# Side chains at the interface of a minibinder and a plasmid stabilization protein

The target was a plasmid stabilization protein from Bacteroidaceae, possibly a single domain of it. Its binding site combined a strand near the N-terminus with a helical surface bearing both nonpolar and charged side chains.

Target sequence: MEVIWTQEAERQLLVLAEYYRQSAGSVTASGIIQRILDAVACLADSPHVGQYLVRRGQAYRAVMVPAYGRVIYRIVGNKVVIVAVWDCRRDSSDSFKGA

Starting minibinder, 80 residues: SIFTIKEVVKHAIFYIGYGEAKKNGLLTTEEDKKEVFKIYDELYQEAIKGKNLSPKELVKIGQESFAEAFKRMLKLIGLN

A model of the two together, with the target as the first chain:
């Protein structure tokens, strides 16, 4: 399947990258980007692996990227659409609670 | 707007590299930012052209493209 990103999902990824660049340096930040993108790339072959969830009548799926956060996506036709990237480290590692 | 993984890597790696340059007081004007991005974008696009690349490979290419663009930009403005 094809994987595409919304503008908001990219923005959220960049916010996460900036957080790690400031706290741990550019090498670490780039490594985190790579790990998130590796997890996202796997969804092209296994799009239904994410935890199913419904918010406001809309179906989503979520995968954890251990230590970094969650990737929220939808399956629309032959596409995996990445709609959010949320850093749950700052929320005491709680599960995704909103949408 | 929607983005492919190739575009997301391009933007994310630039954001990180430029953020470090700006933190160090380099390339701080909008003109310098645009010029270094132009060089970076050209290098990145040529390096990925016609290839099916993993996220790891794209990040590496992004890092290398930014490093070369940064080097060229410092030469253009008289800093080495």
């Amino acid at each position: 399947m094809e994987v595409i990103w919304t503008q908001e999902a990219e923005r959220q990824l960049l916010v996460l990258a900036e957080y790690y660049r400031q706290s741990a340096g550019s090498v670490t930040a780039s490594g985190i980007i790579q790990r998130i993108l590796d997890a996202v790339a796997c969804l092209a072959d296994s799009p239904h692996v994410g935890q199913y969830l419904v918010r406001r009548g809309q179906a989503y799926r979520a995968v954890m990227v251990p230590a970094y956060g969650r990737v929220i996506y939808r399956i629309v036709g032959n596409k995996v659409v990445i709609v959010a990237v949320w850093d749950c480290r700052r929320d005491s590692s709680d599960s995704f609670k909103g949408a | 707007s929607i983005f492919t993984i190739k575009e997301v890597v391009k933007h994310a790696i630039f954001y990180i590299g430029y953020g470090e340059a700006k933190k160090n007081g380099l390339l701080t004007t909008e003109e310098d930012k645009k010029e270094v991005f132009k060089i970076y974008d050209e290098l990145y696009q040529e390096a990925i052209k016609g290839k099916n690349l993993s996220p790891k490979e794209l990040v590496k290419i992004g890092q290398e493209s930014f490093a070369e663009a940064f080097k060229r930009m410092l030469k253009l403005i008289g800093l080495n």

All structures and effects on binding described here were computed, and however reasonable they seem, none was measured. Each variant was built on and compared with the template, meaning the best design up to that point. Replacements always refer to the binder.

## The N-terminal loop and the first helix

The first variant combined Ser1His and Phe3Asn, and predicted affinity fell sharply. In the binder's opening loop, Ser1 had formed a backbone hydrogen bond with target Gln7, whereas histidine only rested against that residue. Asn3 kept the backbone bond to target Trp5, but exchanged the phenyl ring's packing against target Gln7 and Glu10 for a hydrogen bond to Glu10. Either the missing ring or the missing backbone bond could have been costly.

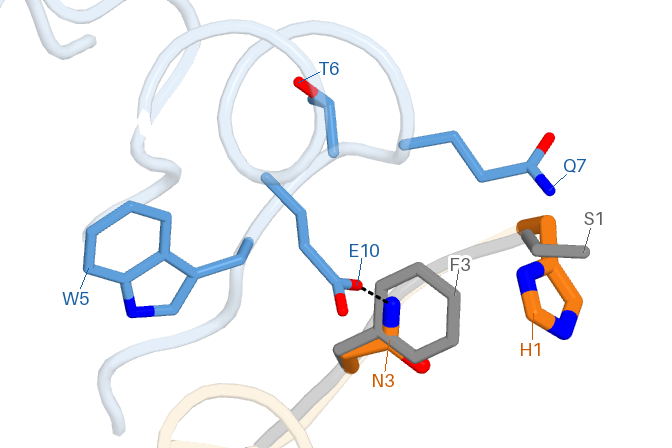
Ser1His and Phe3Asn near target Trp5, Thr6, Gln7 and Glu10, with old side chains in gray, new ones in orange and target residues in blue. Only one of the repeated predictions is pictured each time, with dashes for its possible hydrogen bonds; some don't hold up in repeat predictions, and the text doesn't count them.

Ile13Phe, in the first helix, was predicted to be harmless but brought no gain, and it was not kept. Isoleucine had touched target Ser30, and the larger ring also reached target Ile33. Meanwhile binder Ala12, Tyr15 and Ile16 lost contact with target Ile33, Leu14 and Arg21, respectively, so gains and losses may have cancelled.

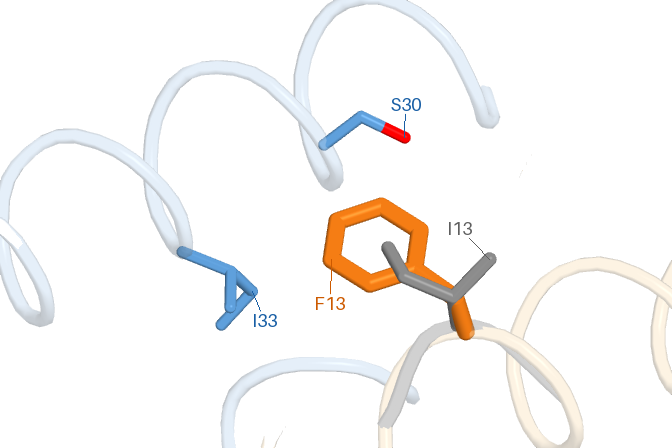
Ile13Phe beside target Ser30 and Ile33.

With Ile16Tyr, predicted binding was far weaker. Ile16 had nestled among target Ala17, Arg21, Ser26 and Ala29, while the tyrosine variant could not be placed reliably. Its contacts are therefore unknown, although a long, rigid ring may have been too large for a space that suited isoleucine.

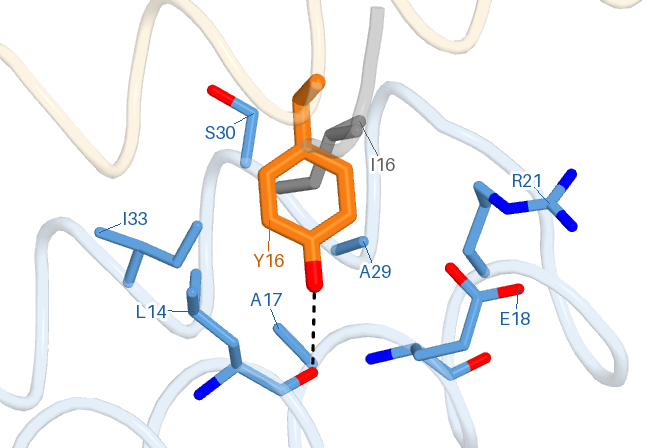
Ile16Tyr with nearby target residues, including Ala17, Arg21, Ala29 and Ile33.

His11Glu was predicted to be harmful. Both side chains lay against target Glu10, but only histidine made a hydrogen bond to it. Glutamate normally cannot donate such a bond, and placing one carboxylate beside another probably added repulsion. The starting design remained the template.

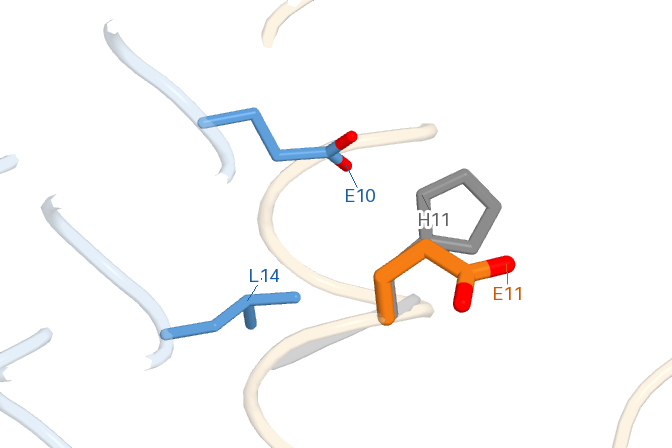
His11Glu next to target Glu10 and Leu14.

When Ile2Tyr and Gly19Tyr were made together, predicted affinity rose. In the loop, Ile2 had contacted only target Ile4, whereas Tyr2 spread over target Ile4, Trp5, Thr6 and Val81. On the helix, Tyr19 leaned against target Arg21, which glycine had hardly reached. Binder Tyr15 also gained a hydrogen bond to target Glu18, although Ser1 lost its backbone bond and Glu20 some packing. The added aromatic surface plausibly outweighed these losses, but this comparison could not divide the credit. The variant became the template, with both tyrosines carried forward.

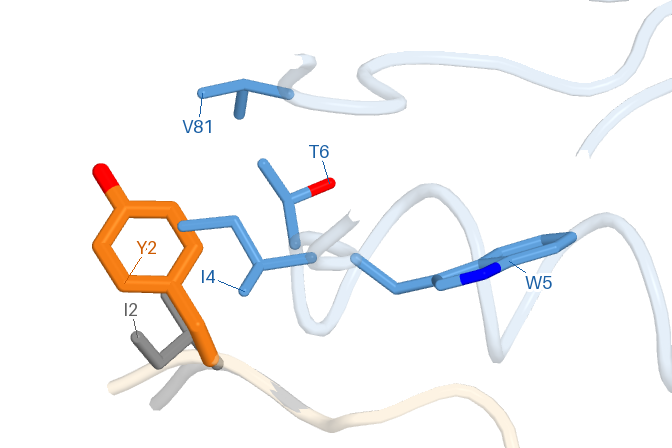
Ile2Tyr with target Ile4, Trp5, Thr6 and Val81.

## The first and third helices

Pairing Glu7His in the first helix with Val59Gln in the third made predicted binding much weaker. His7 formed a hydrogen bond with target Glu10, which glutamate had only grazed, and Gln59 added target Leu37 to valine's contact with target Gln34. Elsewhere, binder Ile5 parted from target Val3, and binder Pro55 from target Asp38. A longer, polar side chain against leucine may have disturbed the fit, though neither replacement was tested alone.

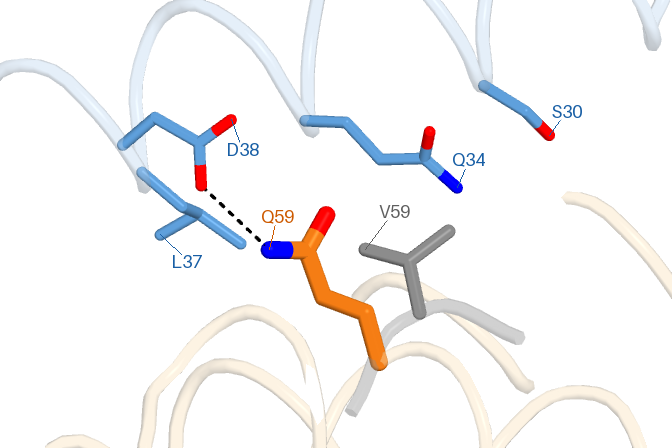
Val59Gln among target Ser30, Gln34, Leu37 and Asp38.

Pro55Ile was predicted to be helpful and was carried into the template. Proline, in the third helix, had contacted target Leu37, Asp38 and Ala41. Isoleucine retained these partners and extended to target Gln34, while binder Val8 gained contact with target Leu37. The branched hydrocarbon probably covered this partly nonpolar patch more fully than the compact proline ring.

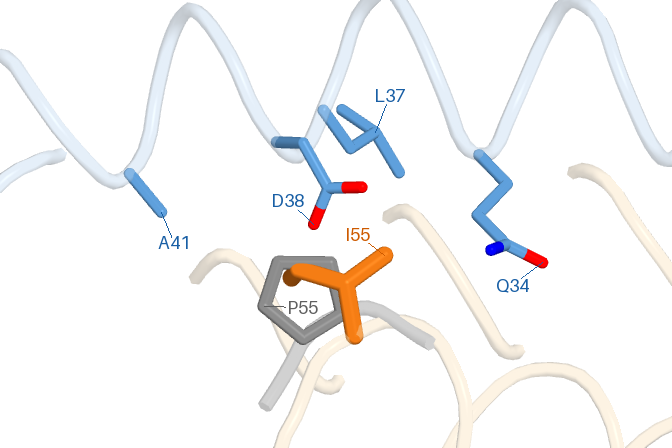
Pro55Ile facing target Gln34, Leu37, Asp38 and Ala41.

## The loop and the first helix near target Glu18 and Arg21

Predicted affinity fell with Ser1Thr plus Glu20Trp. In this template Ser1 made a hydrogen bond to target Gln7, which threonine reduced to simple contact. Glu20 had formed a salt bridge with target Arg21, whereas the uncharged tryptophan merely brushed target Arg21 and Ser26. Each replacement removed a polar interaction, so either could have contributed.

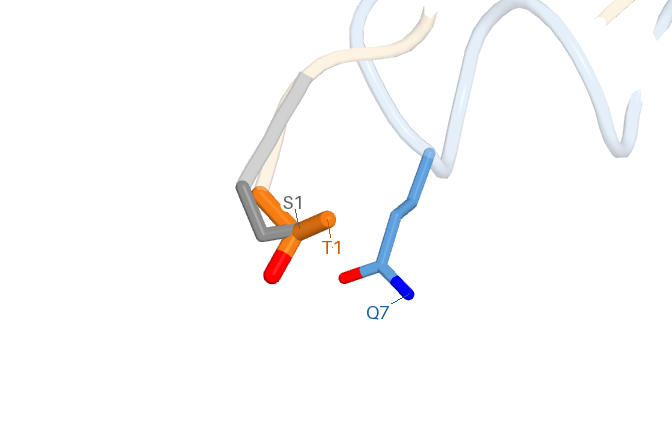
Ser1Thr beside target Gln7.

The reversal Tyr19Gly left predicted binding about as strong as before. The ring's contact with target Arg21 gave way to a hydrogen bond from the glycine backbone. Binder Glu20 settled against target Arg21 and Ser26, while binder Tyr15 lost its hydrogen bond to target Glu18. Tyr19 thus appeared dispensable in this setting, although it stayed in the template.

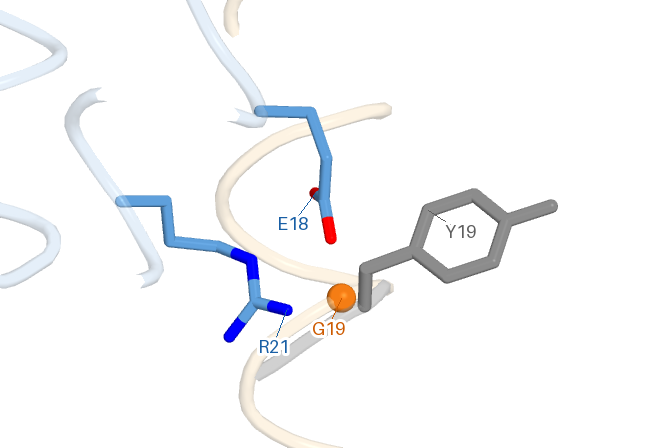
Tyr19Gly near target Glu18 and Arg21.

Together, Tyr2Ile and Tyr15Val were predicted to be harmless, and the template was left as it was. Ile2 reached only target Ile4, and Val15 held on to target Leu14 but not Glu18. In possible compensation, binder Ser1 regained its backbone bond to target Gln7, and binder His11 and Tyr19 picked up target Leu14 and Glu18, respectively. The previous variant had pointed toward Tyr2 as the more useful of the added tyrosines, but this one showed that it too could be spared in some combinations.

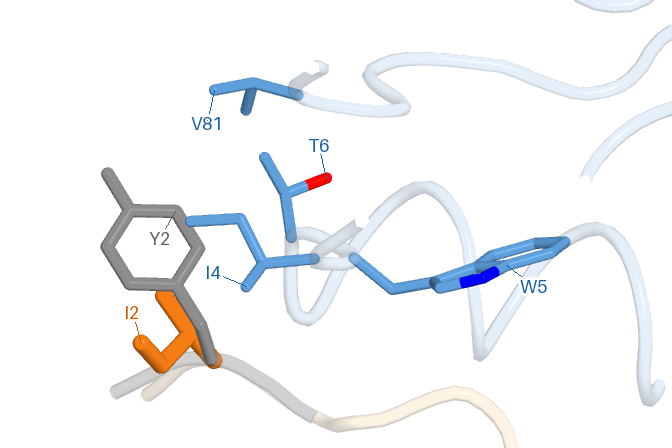
Tyr2Ile alongside target Ile4, Trp5, Thr6 and Val81.

Tyr2Val with Val8Leu caused a steep fall in predicted affinity. Val2, like isoleucine, touched only target Ile4. Val8 had sat against target Trp5 and Leu37, and the longer leucine also met target Glu10. Binder Ile55 lost target Ala41, and binder Lys23 came close to the similarly charged target Arg21. Since a smaller residue at position 2 had just been tolerated, crowding at position 8 was a reasonable suspect, though an unproven one.

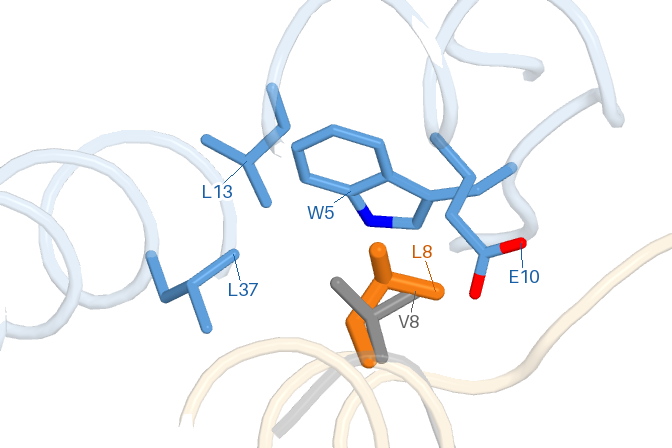
Val8Leu among target Trp5, Glu10, Leu13 and Leu37.

Glu20His on its own gave weaker predicted binding. The salt bridge to target Arg21 disappeared, and histidine, mostly neutral at physiological pH, made only glancing contact with target Arg21 and Ser26. Binder Tyr15 also lost its hydrogen bond, but that loss had been tolerated before. The missing negative charge was the likelier cause, consistent with the variant containing Glu20Trp.

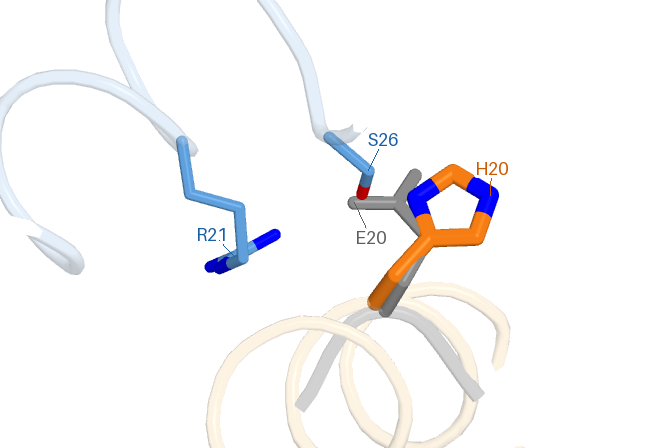
Glu20His next to target Arg21 and Ser26.

## The center and rim of the helical interface

Ile13Leu and Tyr15Lys, made together, left predicted affinity essentially unchanged and were not adopted. Either side chain at binder position 13 only skimmed target Ser30. Lys15 lay against target Leu14 and Glu18 as tyrosine had, without the hydrogen bond, and binder Glu20 gained a hydrogen bond to target Ser26. Lysine's hydrocarbon stem and positive tip may have suited this leucine and glutamate pair about as well as the ring did.

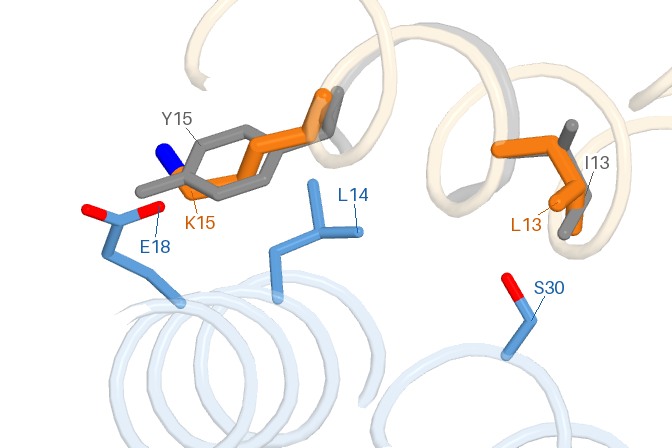
Ile13Leu and Tyr15Lys with target Leu14, Glu18 and Ser30.

The combination of Ala12Leu and Gln63Phe was predicted to be very harmful. Ala12 had contacted target Ile33, and leucine additionally reached target Leu13 and Leu14. In the third helix, Phe63 rested on target Ser30, which glutamine had scarcely met. However, binder Val8 lost target Leu37, and binder Ile16 lost target Ala17 and Ala29. Extra bulk at one or both positions may have wedged the helices apart, gaining local contact at the expense of the neighbors.

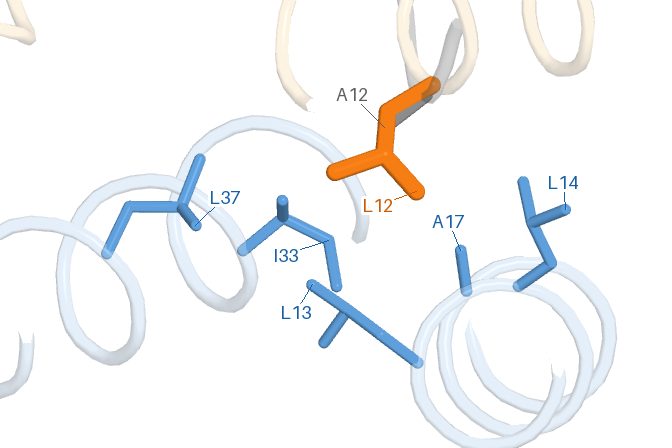
Ala12Leu surrounded by target Leu13, Leu14, Ala17, Ile33 and Leu37.

Predicted binding was weaker after Glu7Leu. Old and new side chains alike had only marginal contact with target Glu10. Binder Ala12 lost target Ile33, but that had also happened in harmless variants, so the contacts did not explain the result.

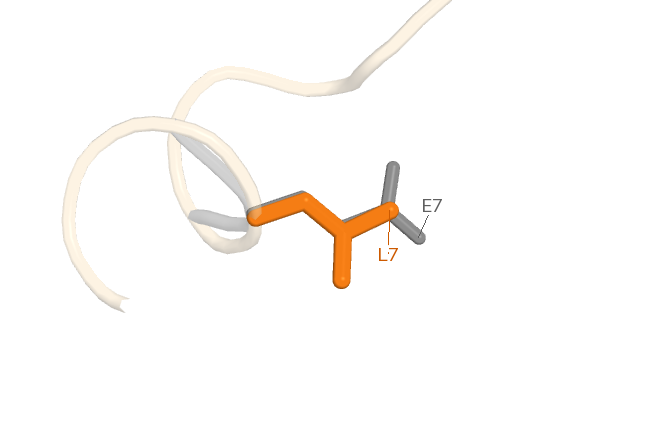
Glu7Leu, with no target residue near enough to be drawn.

Lys56Ala made little difference to predicted affinity and was not retained. Lysine, in the third helix, had lain along target Gln34, which alanine could hardly reach. That contact between flexible, polar side chains apparently contributed little.

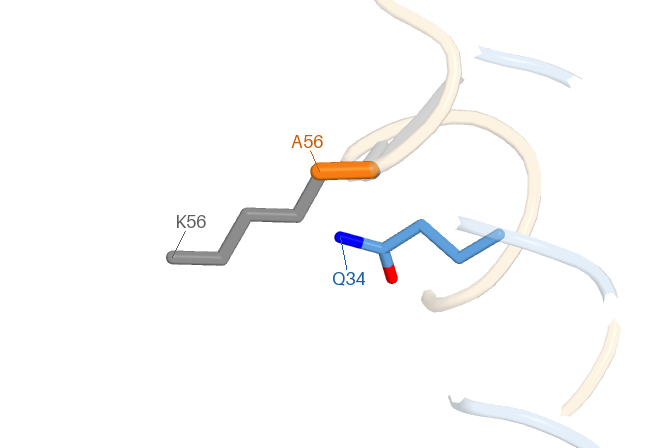
Lys56Ala beside target Gln34.

## The whole interface

The best design overall carried Ile2Tyr, Gly19Tyr and Pro55Ile. Its predicted binding was far stronger than that of the starting design, and its interface was modelled with confidence.

Final sequence: SYFTIKEVVKHAIFYIGYYEAKKNGLLTTEEDKKEVFKIYDELYQEAIKGKNLSIKELVKIGQESFAEAFKRMLKLIGLN

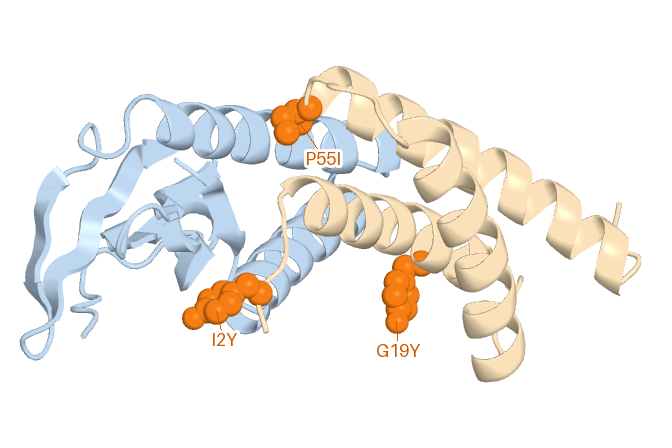
The final complex, with the target in pale blue, the binder in pale orange and the side chains from Ile2Tyr, Gly19Tyr and Pro55Ile as orange spheres.

Along the target's strand, the predictions favored a binder loop with Phe3, its backbone bonded to target Trp5 and its ring against target Gln7 and Glu10. Tyrosines at binder positions 2 and 19 helped as a pair, though neither appeared indispensable.

On the helical surface, they favored closely fitting nonpolar side chains on the binder: Val8, Ala12, Ile16, Val59 and, with the clearest evidence of a gain, Ile55 over target Leu37 and Ala41. They also favored matching partners for the target's charges, with a hydrogen bond donor such as His11 facing target Glu10 and an acid such as Glu20 facing target Arg21. Binder positions 13, 15 and 56 tolerated the replacements tried.

The predictions argued against tyrosine at binder position 16, an acid at 11, loss of the acid at 20 and, for unclear reasons, leucine at 7. Larger residues at 8, 12, 59 and 63 also call for caution, although each was tested only alongside another replacement.